# Reshaping a nanobody against a Flavobacterium sorting domain

The target was a T9SS type A sorting domain-containing protein from Flavobacterium.

Target sequence: MSFDVQVAIALSPNPSNGELIKINSNLELDVIELYAVNGQLVQKIEQPTRVGEVYELKNLEKGFYLAKITTGAQSVIKKIIVQ

Starting nanobody, numbered sequentially along the chain: QVQLVESGGGSVQAGGSLRLSCAASGNTSNILTIGWFRQAPGKEREGVAALISIDGYIYYADSVKGRFTVSLDNAKNTVYLQMNSLKPEDTALYYCAAMAMRYIDGTPRFDIETYWGQGTQVTVSA

Folding the sequences together gives this model.
């Protein structure tokens, strides 16, 4: 499969108040890793559970994060802003 | 594989300004973030500001918003931190830091690696 995985994964709301961020994708995500701006891995979710086409991130502290999302053969980066 | 060199630190009186520079070299095309951290004596290192390469977003810590500004010179691979209205509590060793992708051979998968500069001292007298 050769399409842009970055486009197939959408996060909302972003910015968020941190209570719930939905990751919308029909792809099966293998791993979601959240990194703080200093490079520290603050959360890792292996084989995340989805309902329909939605994966959920809950109760994030205020701050900036990079989400590294791995699906099949590739990894992509998404920005998360919690304010 | 990424080298970061800070410059521009020094001593200044409260209310003054300084401009820090962070020159990046090596494999800079894979940088995801580049920014500034600081550590005052007896305190933990804290994030100050960072430029996010994927869309140009700039993060600022609440304590510096409105006083500090990040800018980028793409031609020089250099990120600047303009520090205005400096306060004694801004006294710290300031580090440039970057997160970069390290691609896994033959794949579009990558690991994230973090690189740190050696630091440049900023001292703000009352």
């Amino acid at each position: 499969m050769s399409f842009d995985v970055q486009v197939a994964i959408a996060l909302s709301p972003n910015p968020s108040n941190g209570e719930l961020i939905k990751i919308n994708s029909n792809l099966e995500l293998d791993v979601i890793e959240l990194y703080a701006v200093n490079g520290q891995l603050v959360q890792k979710i292996e084989q995340p559970t989805r309902v329909g086409e939605v994966y959920e991130l809950k109760n994030l502290e205020k701050g900036f994060y990079l989400a590294k999302i791995t699906t099949g053969a590739q990894s992509v980066i998404k920005k998360i802003i919690v304010q | 594989q990424v080298q970061l060199v800070e410059s521009g630190g020094g001593s200044v009186q409260a209310g003054g300004s300084l401009r820090l520079s962070c020159a990046a070299s090596g494999n800079t095309s894979n940088i995801l973030t580049i920014g500034w951290f600081r550590q005052a004596p007896g305190k933990e290192r804290e994030g100050v500001a960072a430029l996010i390469s994927i869309d140009g977003y700039i993060y600022y810590a609440d304590s510096v918003k409105g006083r500090f500004t990040v800018s980028l010179d793409n031609a020089k691979n250099t990120v600047y931190l303009q520090m205005n209205s400096l306060k004694p509590e801004d006294t710290a060793l300031y580090y440039c830091a970057a997160m970069a992708m390290r691609y896994i051979d033959g794949t579009p998968r990558f690991d994230i690696e973090t690189y740190w500069g050696q630091g440049t001292q900023v001292t703000v007298s009352a």

All structures and binding outcomes here came from computation, and none was measured in an experiment.

## Mutant 1

The first replacements were A to W at position 50, I to F at 52 and P to G at 108. A50 had grazed target V37, I52 lay against target F64, and P108 touched target A73 and Q74 while hydrogen bonding to the S75 backbone.

Against the starting design, this mutant likely won on binding, and it became the running best. W50 rested on target V37, F52 spanned target V37, F64, L66 and K79, and G108 added a backbone bond to target A73. Larger rings may have covered the greasy surface better, while glycine may have eased backbone pairing.

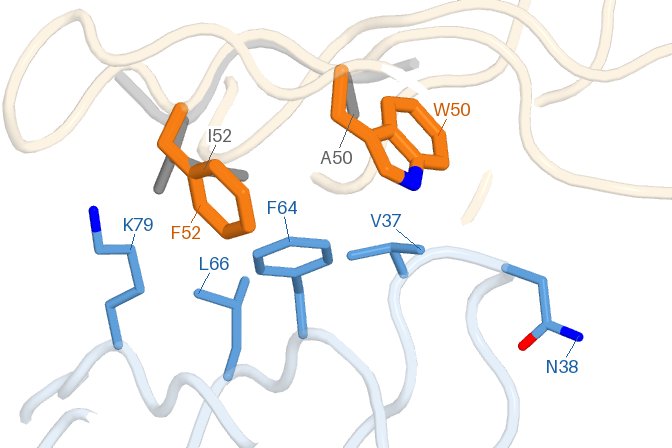
I to F at 52 and A to W at 50 near target V37, F64, L66 and K79, with old side chains gray, new ones orange and target residues blue. Throughout, dashed lines are the polar contacts of just the one model drawn; the text counts only contacts that most of the models share.

## Mutant 2

Next came W to A at position 50 and T to N at 114, which had touched target V37 and G39, respectively.

Predicted binding held steady, and the running best stayed. A50 hardly reached target V37, but N114 hydrogen bonded to the target's G39 backbone. Either the changes offset each other or the tryptophan contributed little.

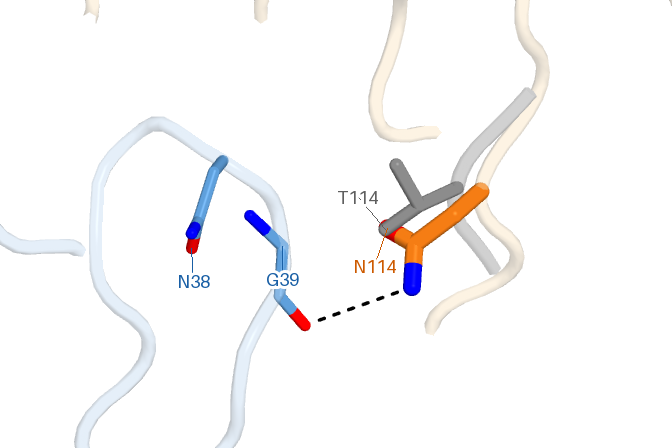
T to N at 114 beside target N38 and G39.

## Mutant 3

This mutant had Y to M at position 57 and Y to W at 59. Y57 had skimmed target K79, while Y59 hydrogen bonded to it and lay against target F64 and I81.

Carrying both, the binder was predicted to bind worse than the running best. M57 and W59 each touched only target F64, so leaving target K79 and I81 less covered may have been the cost.

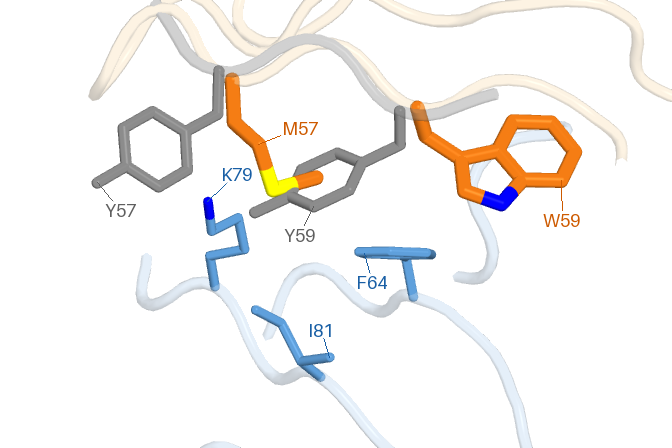
Y to W at 59 and Y to M at 57 near target F64, K79 and I81.

## Mutant 4

The replacements were L to I at position 32, I to T at 54, F to Y at 110 and I to F at 112. L32 had touched target L66 and I77, and I54 had no stable partner. F110 lay along target K68 and S75 through I77, and I112 met target Y35, K68 and I77.

The computed verdict was that these greatly weakened binding. Y110 lost target V76 but hydrogen bonded to the S75 backbone, and binder G108 lost its own bond there. I32 and F112 kept their predecessors' partners. The added hydroxyl or bulk may have disturbed the CDR3 loop's fit.

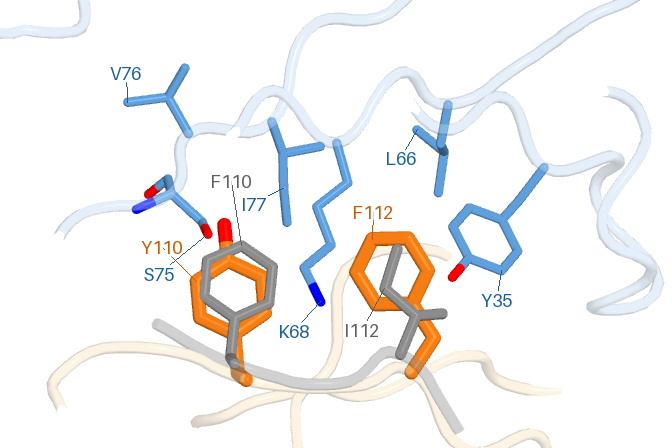
F to Y at 110 and I to F at 112 near target Y35, K68, S75, V76 and I77.

## Mutant 5

Consider Y to F at position 59, T to N at 107 and R to K at 109. Y59 had engaged target F64, K79 and I81, and T107 brushed target A73. R109 formed a salt bridge with target D30 and contacted target T70 and G72 through Q74.

The combination hurt predicted binding. F59 kept only target F64, N107 settled against target A73, and K109 retained only A73. Binder G108 also lost its backbone bond to that residue. Preserving the positive charge had not preserved arginine's contacts.

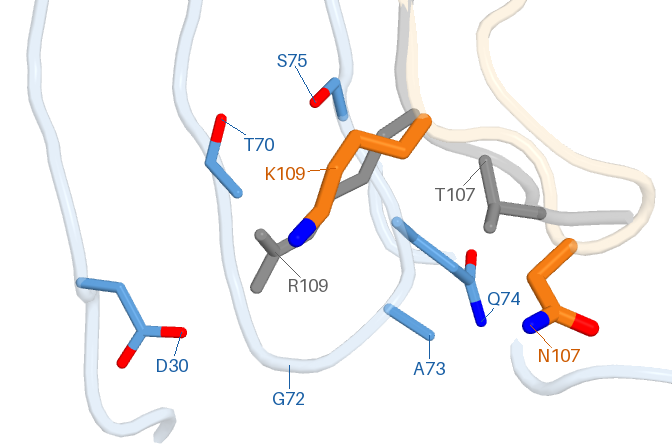
R to K at 109 and T to N at 107 near target D30, T70, A73 and Q74.

## Mutant 6

Here the replacements were W to K at position 50, I to V at 54, D to Y at 111 and I to P at 112. W50 had touched target V37, I54 lacked a regular partner, D111 grazed target K68, and I112 met target Y35, K68 and I77.

Against the running best, this mutant likely lost heavily on binding. No reliable bound arrangement emerged, leaving no contacts to interpret. Lysine beside a greasy patch and proline constraining CDR3 were both plausible causes.

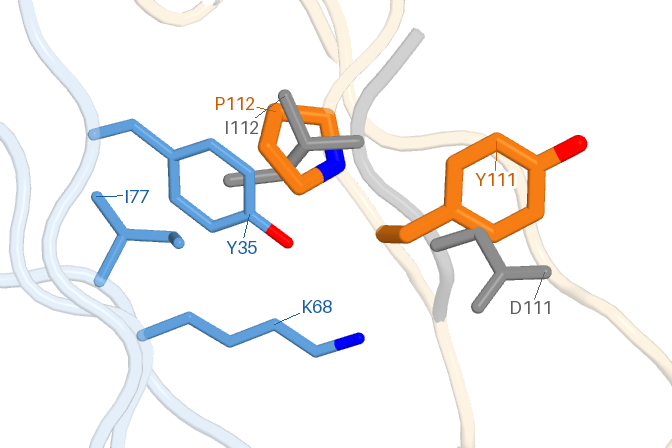
I to P at 112 and D to Y at 111 near target Y35, K68 and I77.

## Mutant 7

This mutant combined M to L at position 99, D to S at 105 and R to L at 109. M99 had touched target Y35, V37, G39 and L66, and D105 had no lasting contact. R109 reached target D30, T70 and G72 through Q74.

Modelled binding stayed about level, so the running best was kept. L99 held target V37 and G39, S105 remained unengaged, and L109 lay against target A73 and Q74. The salt bridge to target D30 therefore looked dispensable, perhaps because exposed charge pairs compete with water.

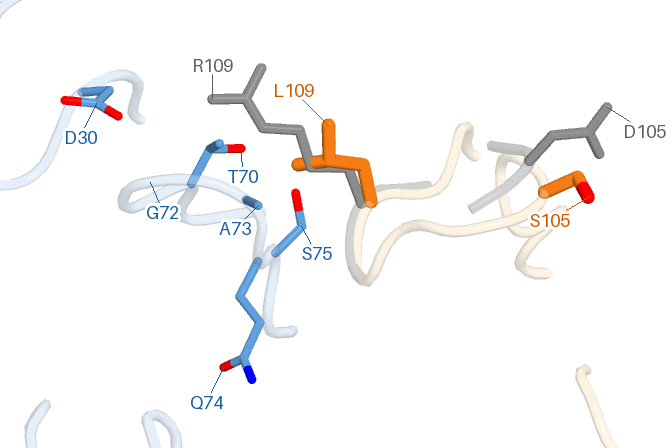
R to L at 109 and D to S at 105, with target D30, T70, A73 and Q74.

## Mutant 8

Next were W to A at position 50, M to R at 99 and G to S at 108. W50 had rested on target V37, M99 on target Y35, V37, G39 and L66, and G108 paired with the backbone of target A73 and S75.

With these, the binder was expected to bind far worse than the running best. A50 only skimmed target V37, and S108 kept the backbone bonds. R99 hydrogen bonded to the target's A36 backbone but abandoned Y35, V37 and L66. A charge in this nonpolar spot was the likeliest problem.

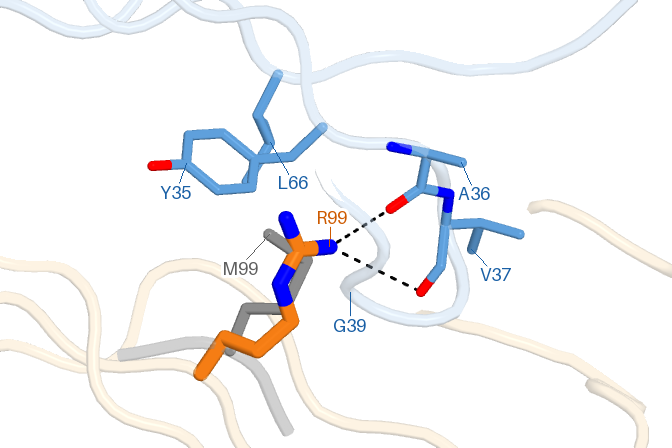
M to R at 99 among target Y35, A36, V37, G39 and L66.

## Mutant 9

The replacements were M to D at position 99, which had covered target Y35, V37, G39 and L66, and G to Q at 108, whose backbone bonded to target A73 and S75.

The prediction was that they sharply weakened binding. D99 made only glancing contacts, and Q108 touched target Q74 but lost the bond to A73. Opposite charges at 99 had now both fared poorly, suggesting a need for hydrophobicity, though position 108 changed both times.

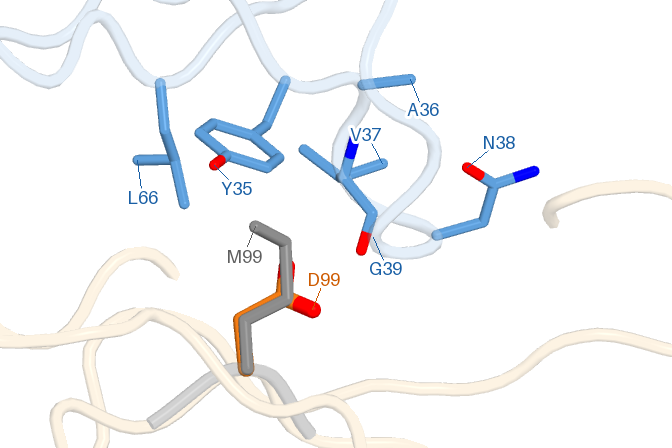
M to D at 99 among target Y35, V37, G39 and L66.

## Mutant 10

Now take L to A at position 32, Y to F at 59, M to L at 99 and D to E at 111. On the target, L32 had touched L66 and I77, Y59 engaged F64, K79 and I81, M99 covered Y35, V37, G39 and L66, and D111 just brushed K68.

The set helped predicted binding and became the running best. E111 formed a salt bridge with target K68, plausibly thanks to its longer reach. L99 kept target V37, G39 and L66, while A32 nearly lost touch. F59 kept only target F64, but binder Y57 took up target K79 and I81, perhaps compensating.

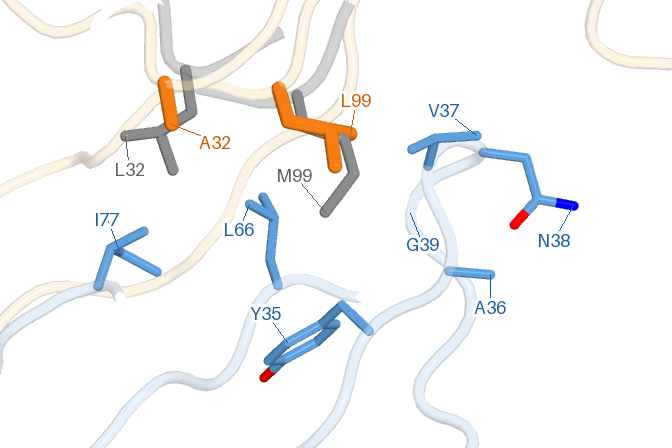
M to L at 99 and L to A at 32 near target V37, G39, L66 and I77.

## Mutant 11

This mutant had Y to Q at position 57, F to I at 59, G to N at 108 and F to E at 110. On the target, Y57 had covered F64, K79 and I81, F59 touched F64, G108 bonded to A73 and S75, and F110 lay along K68 and S75 through I77.

Against the running best, it likely lost by a wide margin. Q57 hydrogen bonded to target K79 and I59 still touched target F64, but N108 lost the backbone pairing. E110 kept only a backbone bond to target K68. Polar side chains apparently could not replace the rings' broad coverage.

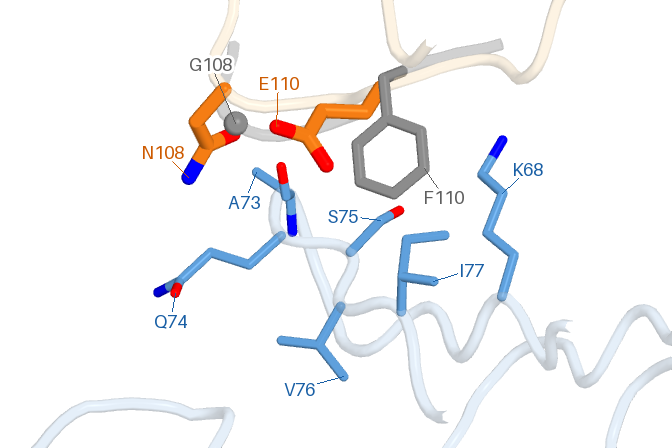
F to E at 110 and G to N at 108 near target K68, A73, S75, V76 and I77.

## Mutant 12

The replacements were F to I at position 52, F to N at 59, L to K at 99 and T to R at 107. On the target, F52 had spanned F64, L66 and I77 through K79, F59 touched F64, L99 met V37, G39 and L66, and T107 grazed A73.

Predicted binding deteriorated severely, and the binder could not be placed with confidence. A charge at 99 was again suspect, as was removing the rings over target F64.

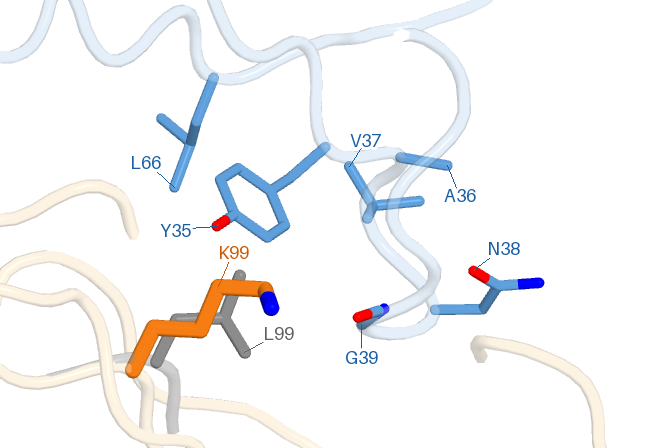
L to K at 99 near target V37, G39 and L66.

## Mutant 13

Next came Y to F at position 57, L to A at 99, G to M at 108 and I to S at 112. On the target, Y57 had touched F64, K79 and I81, L99 met V37, G39 and L66, G108 bonded to A73 and S75, and I112 rested on Y35.

Carrying these, the binder was modelled as binding far worse, with no trustworthy complex to inspect. Shrinking positions 99 and 112 may have removed too much hydrophobic surface.

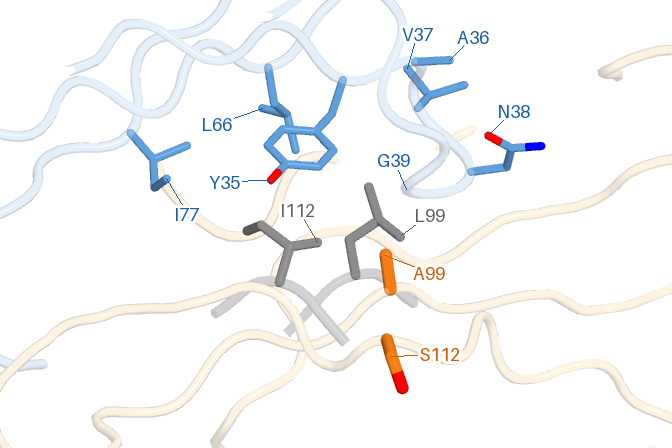
L to A at 99 and I to S at 112 near target Y35, V37, G39 and L66.

## Mutant 14

This mutant paired T to F at position 33 with T to W at 114. T33 had touched target L66, and T114 skimmed target N38 and G39.

The calculation suggested that the pair weakened binding. Both rings reached target V37 and L66, but binder L99 lost target V37 and G39, and binder F52 lost target F64. The added bulk seemed to displace useful neighbors.

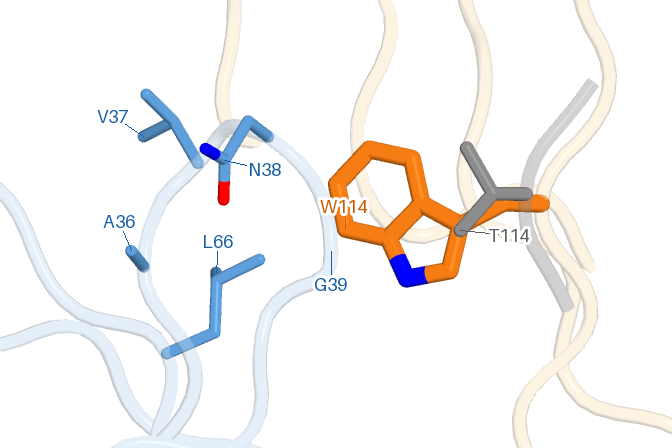
T to W at 114 near target V37, G39 and L66.

## Mutant 15

Consider A to I at position 32 and I to Q at 54. A32 had scarcely reached target L66, and I54 lay against target I77.

The pair helped predicted binding and became the running best. I32 restored contact with target L66 and I77, while Q54 hydrogen bonded to target Q6 and the I77 backbone. Better hydrophobic filling and well-placed polar bonds could both have contributed.

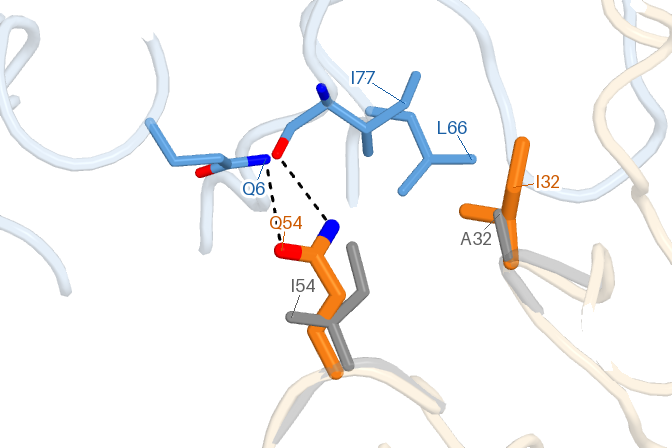
I to Q at 54 and A to I at 32 near target Q6, L66 and I77.

## Mutant 16

The replacements were T to S at position 33, F to L at 52 and F to W at 59. On the target, T33 had touched F64 and L66, F52 covered those plus I77 and K79, and F59 met G63 and F64.

Against the running best, this mutant likely lost on binding. S33 only brushed target L66, L52 kept just target K79, and W59 found no stable partner. Thinner coverage of target F64 and L66 probably explained the drop.

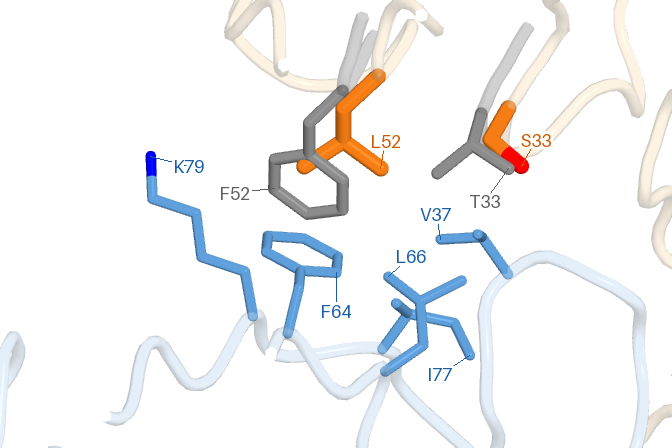
F to L at 52 and T to S at 33 near target F64, L66, I77 and K79.

## Mutant 17

This mutant had I to L at position 32, W to A at 50 and G to P at 108, all starting residues. On the target, I32 had touched L66 and I77, W50 covered V37 and F64, and G108 bonded to A73 and S75.

Predicted binding declined. L32 kept the same partners, but A50 largely lost contact. P108, lacking a backbone NH, no longer bonded to target A73, and binder Q54 lost its hydrogen bonds. Any of these losses could have mattered.

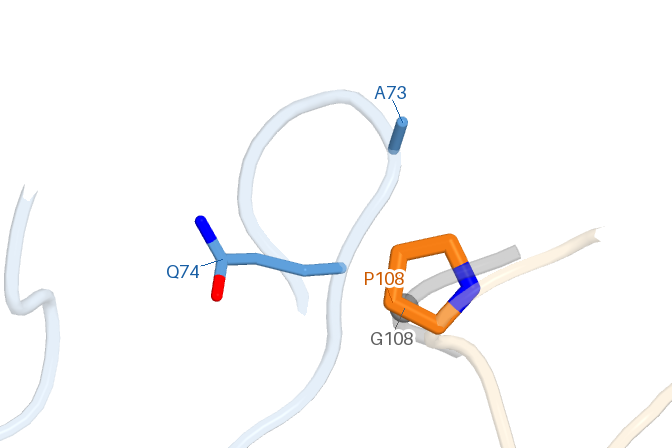
G to P at 108 beside target A73 and Q74.

## The final design

Mutant 15, which built on mutants 1 and 10, was the overall best. It had a confidently modelled interface and was predicted to bind far better than the starting design.

Final sequence: QVQLVESGGGSVQAGGSLRLSCAASGNTSNIITIGWFRQAPGKEREGVAWLFSQDGYIFYADSVKGRFTVSLDNAKNTVYLQMNSLKPEDTALYYCAALAMRYIDGTGRFEIETYWGQGTQVTVSA

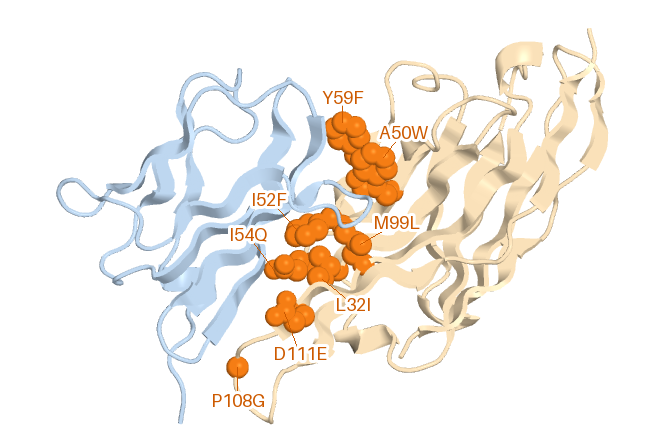
The final complex, with the target pale blue, the binder pale orange and side chains that differ from the start as orange spheres.

## What this target wants

The predictions favored hydrophobic coverage of target V37, F64, L66, I77 and I81. The binder supplied it with rings at 37, 50, 52, 57 and 59, isoleucine at 32, and leucine or methionine at 99. In CDR3, they favored G108 pairing with the backbone of target A73 and S75, F110 lying along that strand, and I112 against target Y35.

Around that core, the favored design placed binder Q54 by target Q6, and binder D55, D62 and E111 opposite target K79, K62 and K68, respectively.

The predictions disfavored charged or tiny residues at 99, replacing G108 or F110, tryptophan at 59, and bulky rings at 33 and 114 together. Because replacements always came in groups, each of these preferences remained an inference.